# A minibinder against a DUF4279 domain-containing protein

The target, a DUF4279 domain-containing protein from Microbacteriaceae: MIQSGRASLTVVSTETDPALISEILGLVPTRVALRGSVRRSGRPLEHNVWTIDVEQSPNADADADETGTQALRDLVTGARPAIGKLSRLPDDCDAKIWWSADSDSTQGGFVLRAELAASIAELGVDVYATVYLEGGESTEAEQ

The starting binder, 91 residues long: SRKVFLSVRLLKTPDGKPSPPQHAVVDVEDFSLLRYAVDDLYEEVEGQIEDPEELIDKLAEYIKNLPLGSQRVVKVTVGDQEFEAHLFDVQ

Co-folded model of the target and the binder:
């Protein structure tokens, strides 16, 4: 069963300032990174990055979300001001939603409620998702 | 043209728990977003990856060799560290 998760709205761009992304979308990011800045790796960033992160708390009351999609739902709810605005981003911007979930078993079932799917469609952004399972074996590991 | 979804995490941090994953949709002809995801992972684990460049190189090989329309869960070893990567062709 899904026990925790993380969802992110990320805009990556080669030329567009994160401050302009915030202004166009009407959203406040949780983190930004500027092209050319140097991080722990010593590699200069090749893109500007604008991100909103949401994490599903493992200590939240279980009755609050029976679908396993709480992080995704909270992200999409918080992003509602951006409905109709992602298409206004400059052409060098690429926006995606990331969702990852952690299951305590070999199965990671979830329920995508119709109203959540409709909200995602109104935003006009793809969701890239994966579920990490406990006890699964790699299909291509070799070492 | 061809794109692969990547999700990657360090399986065992000093706390004994897996790290949060980092994500990219990687163009098989331009690994800049792969490098970015590994750099994000490096930040997440506070620089506790022995050889981020080897991780990038190994992930790039898995991405290039991923069968069309397929998905895989792979374990990637770099030094004494193990990473779990989820890959799928998103065409």
């Amino acid at each position: 069963m899904i026990q925790s998760g993380r969802a992110s709205l990320t805009v990556v761009s080669t030329e567009t300032d994160p401050a302009l992304i915030s202004e166009i979308l009407g959203l406040v990011p949780t983190r930004v990174a500027l092209r050319g800045s140097v991080r722990r790796s010593g590699r200069p960033l090749e893109h500007n990055v604008w991100t909103i992160d949401v994490e599903q708390s493992p200590n939240a009351d279980a009755d609050a979300d029976e679908t396993g999609t709480q992080a995704l739902r909270d992200l999409v709810t918080g992003a509602r001001p951006a409905i109709g605005k992602l298409s206004r981003l400059p052409d060098d911007c690429d926006a995606k939603i990331w969702w990852s979930a952690d299951s305590d078993s070999t199965q990671g079932g979830f329920v995508l409620r119709a109203e959540l799917a409709a909200s995602i469609a109104e935003l006009g952004v793809d969701v890239y998702a994966t579920v990490y399972l406990e006890g699964g074996e790699s299909t291509e590991a070799e070492q | 043209s061809r794109k692969v979804f990547l999700s990657v995490r360090l399986l065992k941090t000093p706390d004994g728990k897996p790290s949060p994953p980092q994500h990219a949709v990687v163009d098989v002809e331009d690994f800049s977003l792969l490098r970015y995801a590994v750099d994000d992972l490096y930040e997440e684990v506070e620089g506790q990856i022995e050889d981020p460049e080897e991780l990038i190189d190994k992930l790039a090989e898995y991405i290039k060799n991923l069968p069309l329309g397929s998905q895989r869960v792979v374990k990637v070893t770099v030094g004494d560290q193990e990473f779990e990567a989820h890959l799928f062709d998103v065409q």

The site has two parts. The binder's strands lie against a target sheet bearing Trp98, Tyr128 and Tyr132, while its first helix runs along an arginine-rich stretch of the target that includes Arg39, Arg40, Ser41 and Arg43. All structures and effects on binding here are presumably reasonable guesses from a structure prediction model, and none has been measured. Each mutant is made from the best design so far and compared with it.

## The first helix and the target's Arg39

With Asp40Asn, in the binder's first helix, predicted affinity is higher. The aspartate forms a salt bridge with the target's Arg39; the asparagine hydrogen-bonds to it instead, and the binder's Glu43 takes up the salt bridge. A neutral amide may be enough here because a neighboring acid can pair with the charge. The edit is carried forward.

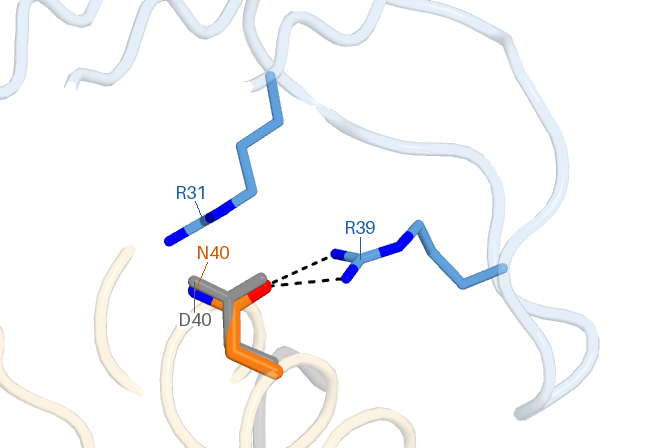
Asp40Asn beside the target's Arg31 and Arg39, with the old side chain in gray, the new one in orange and target residues in blue. Throughout, dashed lines are the polar contacts of just the one model drawn; only those that persist from model to model count as bonds in the text.

## The strands and the helix near Ser41

Val8Gly, in the first strand, is predicted to impair binding severely. Valine and glycine both only graze the target's Tyr132, yet the binder shifts, and its Val25 comes off the target's Lys96. Valine favors a strand and glycine is flexible, so I suspect a loss of structural support.

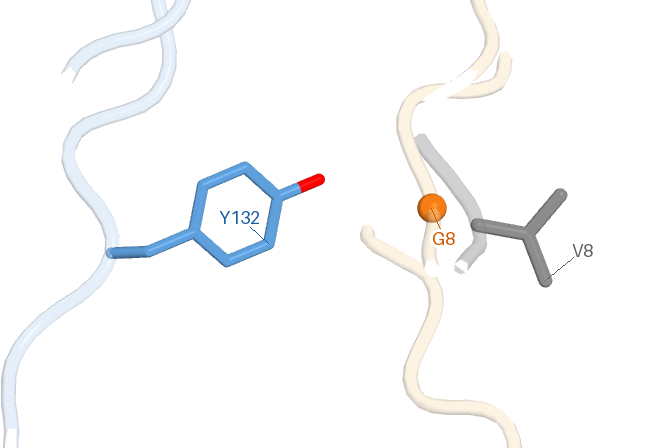
Val8Gly near the target's Tyr132.

Combining Asp39Ser in the first helix with Glu84Gln in the fourth strand has a strongly negative predicted effect. The binder's Asp39 packs against the target's Arg39, hydrogen-bonds to Ser41 and forms a salt bridge with Arg43, whereas the short, neutral serine scarcely reaches this loop. Residue 84 trades the target's Tyr132 for Ser138. The lost charge pair is a plausible cause, but the edits cannot be separated.

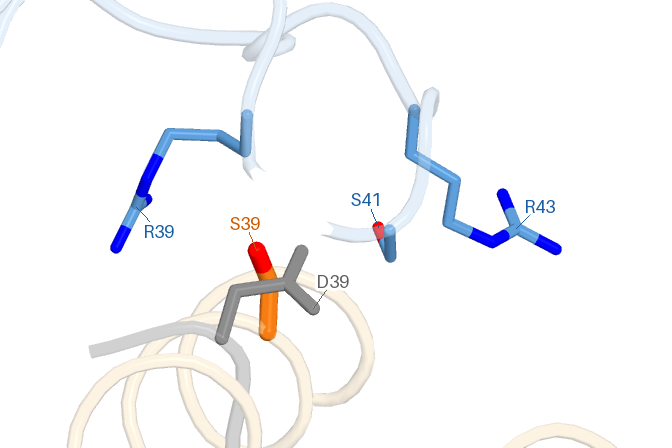
Asp39Ser with the target's Arg39, Ser41 and Arg43.

Arg72Lys, in the third strand, is predicted to be tolerated, with no real gain. Neither side chain holds a steady contact with the target, and the charge is conserved. The best design so far keeps its arginine.

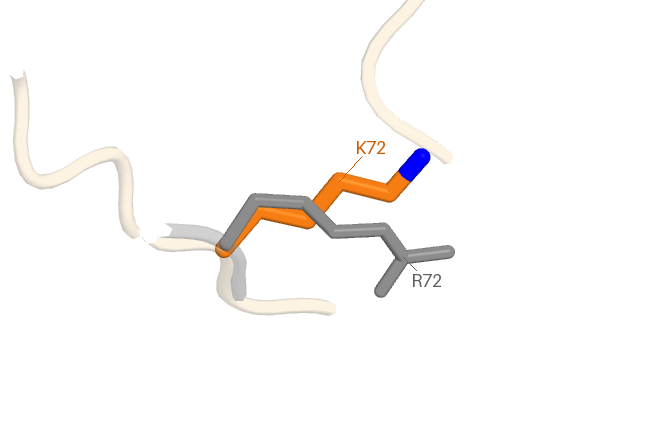
Arg72Lys, with no target residue close enough to draw.

For Ala24Leu, in the second strand, predicted affinity is much lower. The alanine just brushes the target's Trp98, and the leucine adds only glancing contact with Thr10 and Val12. The binder repositions and its Val25 leaves the target's Tyr128, suggesting that the added bulk disturbs how the sheets meet.

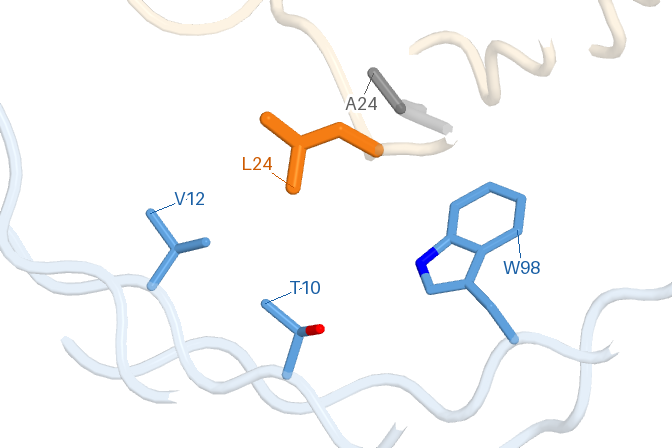
Ala24Leu near the target's Thr10, Val12 and Trp98.

Next door, His23Asn leaves predicted affinity about unchanged and is not adopted. Asparagine rests against the target's Trp98 as histidine does, so this contact apparently needs no ring.

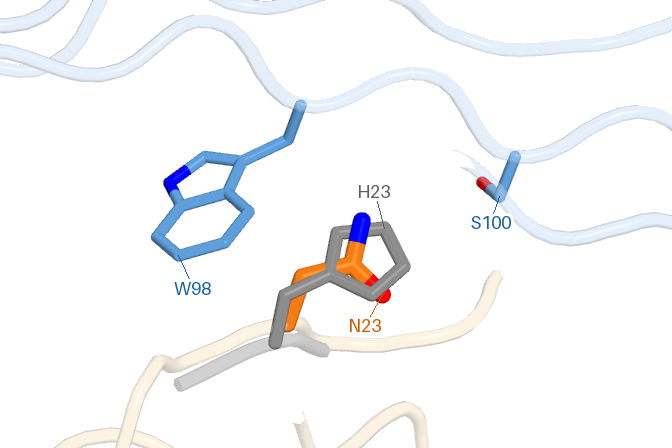
His23Asn beside the target's Trp98 and Ser100.

The first-strand edit Arg9Gln is predicted to be damaging. Arginine forms a salt bridge with the target's Asp102 and lies against Tyr132, while glutamine keeps no stable contact. The position probably needs both the reach and the positive charge.

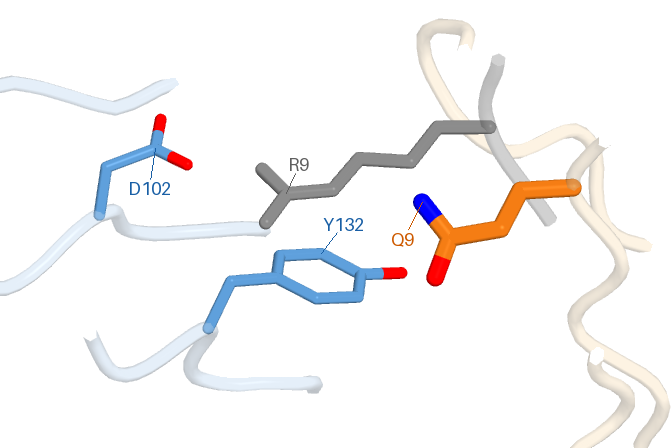
Arg9Gln with the target's Asp102 and Tyr132.

Together, His23Val in the second strand and Asp39Thr in the first helix are predicted to impair binding greatly. Valine still meets the target's Trp98, although the binder's Val25 loses it. Threonine, like serine before it, gives up the bonds to the target's Ser41 and Arg43. That recurrence points toward position 39, without clearing the valine.

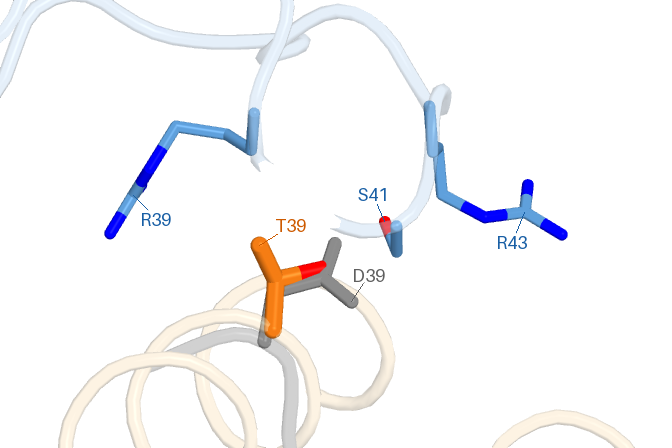
Asp39Thr with the target's Arg39, Ser41 and Arg43.

## The helix along Arg43 and its neighbors

The helical pair Arg35Tyr and Tyr36Val lowers predicted affinity sharply. Tyrosine at 35 still lies against the target's Arg43 and removes a like-charge pairing, but forfeits the salt bridge to the target's Glu46. Valine at 36 still touches the target's Leu45 and Val49, presumably covering less of this hydrophobic patch than the ring does. Either edit could be responsible.

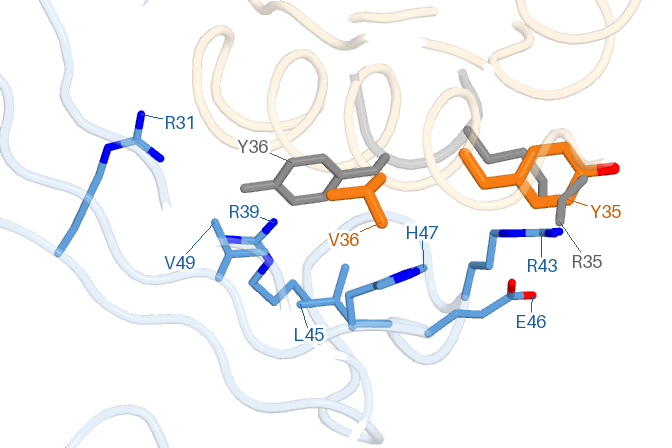
Arg35Tyr and Tyr36Val among target residues including Arg43, Leu45, Glu46 and Val49.

For Arg35His in the helix plus His86Phe in the fourth strand, the predicted effect is negative. Histidine at 35 hydrogen-bonds to the target's Arg43 but loses the salt bridge to Glu46. Phenylalanine at 86 retains packing against the target's Thr130, but cannot hydrogen-bond to it as histidine does, and leaves Tyr132. The binder also shifts, and neither change can be singled out.

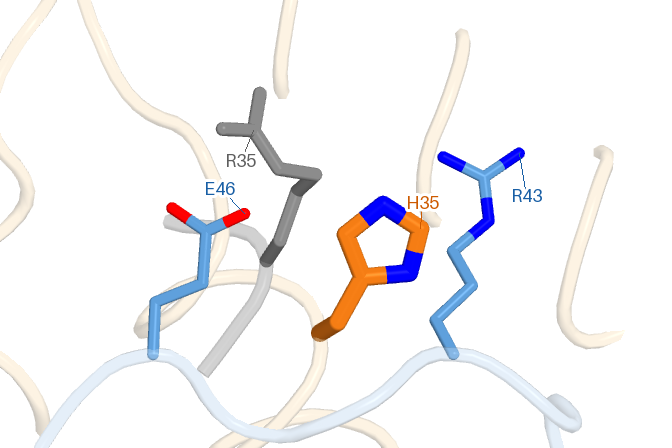
Arg35His beside the target's Arg43 and Glu46.

Glu46Leu, in the binder's loop after the helix, is predicted to impair binding. The glutamate only skims the target's Arg40, and leucine finds no steady partner. The binder moves, and its Asp39 loses the hydrogen bond to the target's Ser41. An acid may simply suit these positively charged surroundings better than a hydrophobic group.

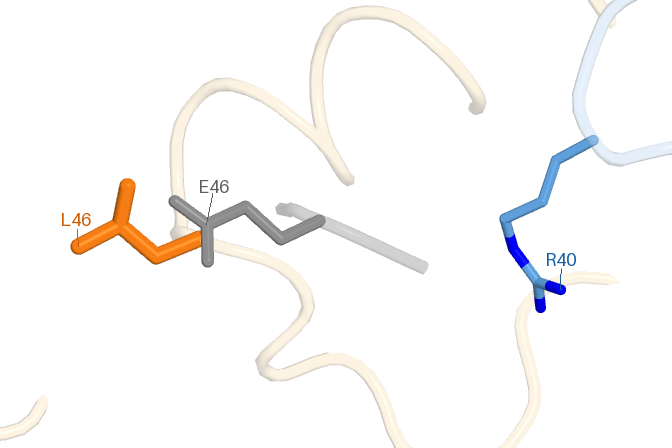
The binder's Glu46Leu near the target's Arg40.

## The sheet and the target's C-terminal segment

Lys75Phe, in the third strand, is predicted to be advantageous. Lysine has no lasting contact, whereas the phenyl ring settles against the target's Ser138. The added packing may explain the gain, which comes even though the binder's Glu43 loses its salt bridge to the target's Arg40. This mutant, carrying Asn40 and Phe75, becomes the best design so far.

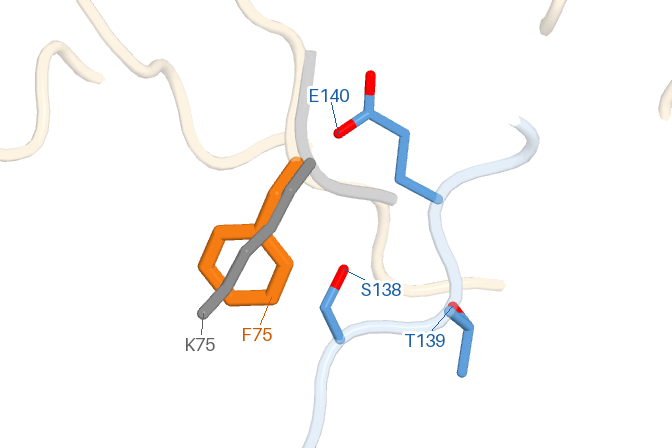
Lys75Phe beside the target's Ser138, Thr139 and Glu140.

With Ser7Met in the first strand and Ser32Glu in the helix, predicted affinity is far lower. Methionine exchanges a hydrogen bond to the target's Tyr132 for packing against Trp98 and Thr130. Glutamate hydrogen-bonds to the target's His47, which serine hardly reaches, but brings its charge close to the target's Glu46. The binder shifts and its Asp39 lets go of the target's Ser41, so the new contacts seem to come at the expense of established ones. Each edit's share is unknown.

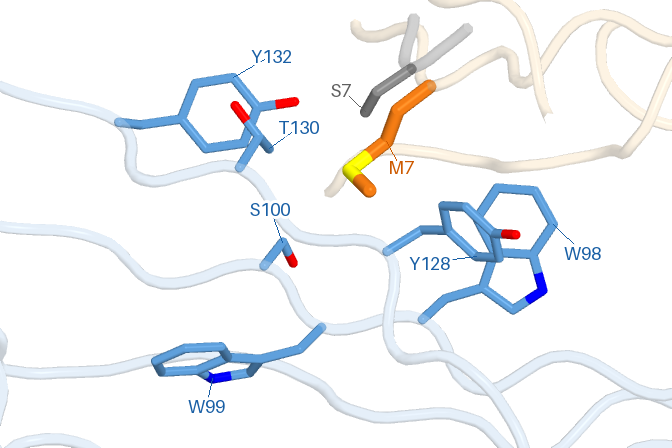
Ser7Met among target residues including Trp98, Thr130 and Tyr132.

Phe5Asn, also in the first strand, has a large negative predicted effect. The phenyl ring spans the target's Trp98, Tyr128 and Thr130, while asparagine reaches only Tyr128. A small polar amide is probably a poor cover for this aromatic surface.

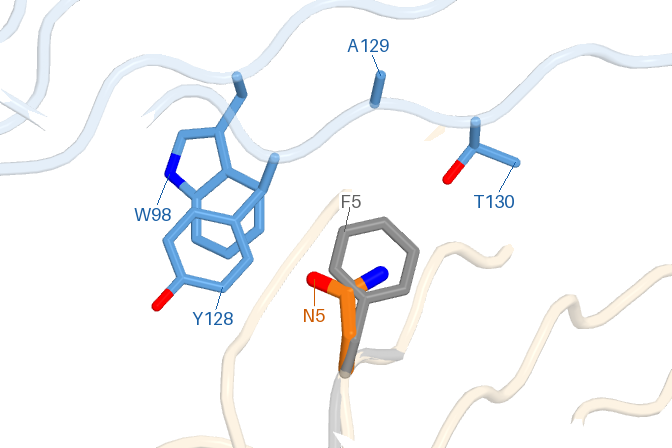
Phe5Asn with the target's Trp98, Tyr128, Ala129 and Thr130.

## The helix from Arg40 to His47

Asp39Trp, a lone edit in the helix, is predicted to be very damaging. Tryptophan lies against the target's Arg40 and Ser41 but replaces neither the hydrogen bond to Ser41 nor the salt bridge to Arg43. Serine and threonine lose those bonds too, so the common factor appears to be the missing carboxylate, whatever the size of its replacement.

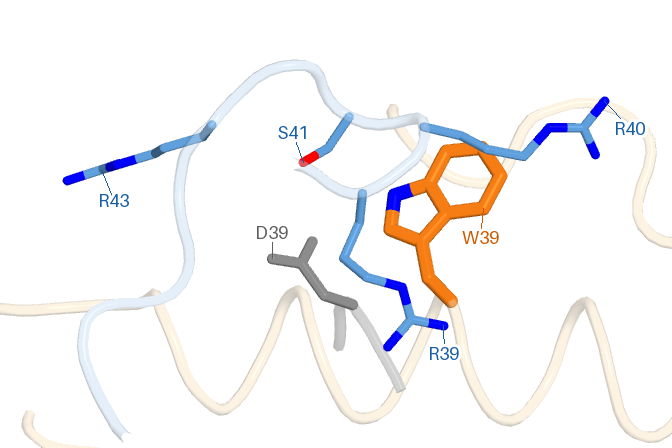
Asp39Trp with the target's Arg39, Arg40, Ser41 and Arg43.

At the next helical position, Asn40Trp brings a steep fall in predicted affinity. The indole packs against the target's Arg31 and Arg39, but the hydrogen bond to Arg39 is gone. Since aspartate and asparagine both fare better, a compact side chain that can accept a hydrogen bond seems preferable.

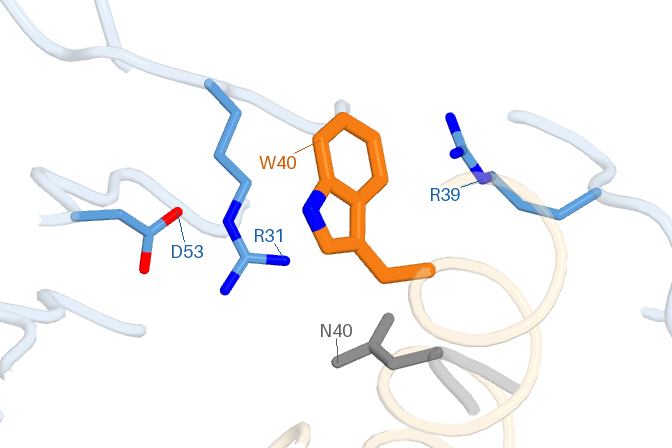
Asn40Trp near the target's Arg31, Arg39 and Asp53.

Tyr42Phe, further along the helix, is predicted to impair binding markedly. The ring stays against the target's Arg40 but loses Ser41. Only a hydroxyl is removed, and it has no evident hydrogen bond to the target, so the contacts do not fully explain so large an effect.

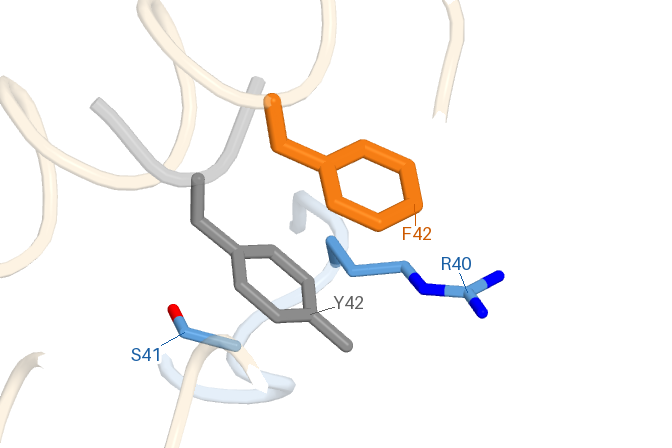
Tyr42Phe beside the target's Arg40 and Ser41.

At the start of the helix, Phe31Leu together with Leu33Phe is predicted to improve binding. Residue 31 has no steady target contact in either form, and residue 33 meets the target's His47 in both. An aromatic ring may fit the histidine better, and the binder's Glu43 regains its salt bridge to the target's Arg40, although its Arg35 loses the one to Glu46. Neither edit can claim the credit alone, and both are kept.

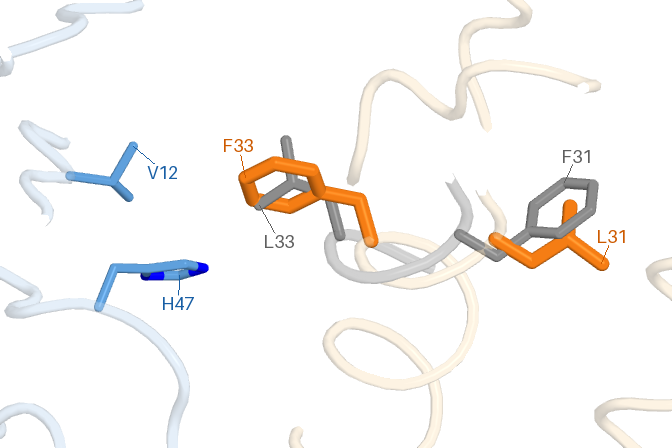
Phe31Leu and Leu33Phe, with the target's Val12 and His47.

## The resulting design

The best design overall carries Phe31Leu, Leu33Phe, Asp40Asn and Lys75Phe. Its predicted affinity is much higher than that of the starting binder, and its interface is modelled with confidence.

Its sequence: SRKVFLSVRLLKTPDGKPSPPQHAVVDVEDLSFLRYAVDNLYEEVEGQIEDPEELIDKLAEYIKNLPLGSQRVVFVTVGDQEFEAHLFDVQ

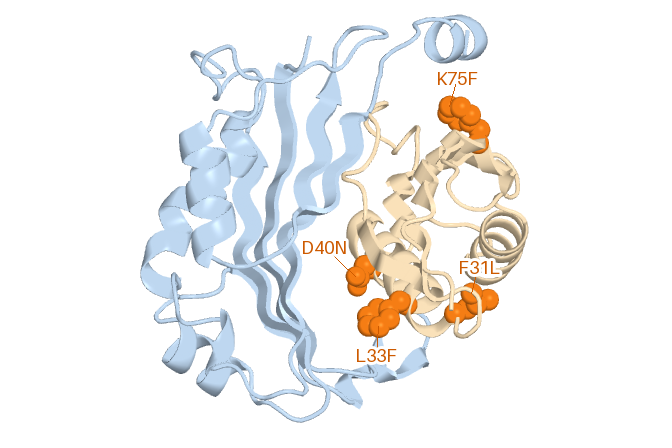
The whole final complex, with the target in pale blue, the binder in pale orange and the side chains that differ from the start as orange spheres.

## What this target wants

On the target's sheet, the predictions favor an aromatic residue at binder position 5 over Trp98 and Tyr128, and an arginine at 9 reaching Asp102 and Tyr132. They also favor valine at 8 and a small residue at 24, probably to keep the strands in place. Binder positions 23 and 72 accept conservative changes. Phenylalanine is preferred to lysine at 75, though its contact with the target's Ser138 is not an evident part of the final interface.

Along the helix, the predictions favor aspartate at binder position 39 for the target's Ser41 and Arg43, asparagine at 40 for Arg39, and tyrosine at 42 against Arg40 and Ser41. The binder's Glu43 pairs with the target's Arg39 and Arg40, and its Glu46 is better left acidic. Leu31 and Phe33 are favored as a pair. The binder's Ser7, Ser32, Arg35, Tyr36, Glu84 and His86 are sensible to retain, though each was changed only alongside another residue.

The predictions argue against trading these polar contacts for bulk, loosening the first strand with glycine, or crowding the second. Larger side chains often touch more of this target while lowering predicted affinity, so a new contact has to be weighed against those it displaces.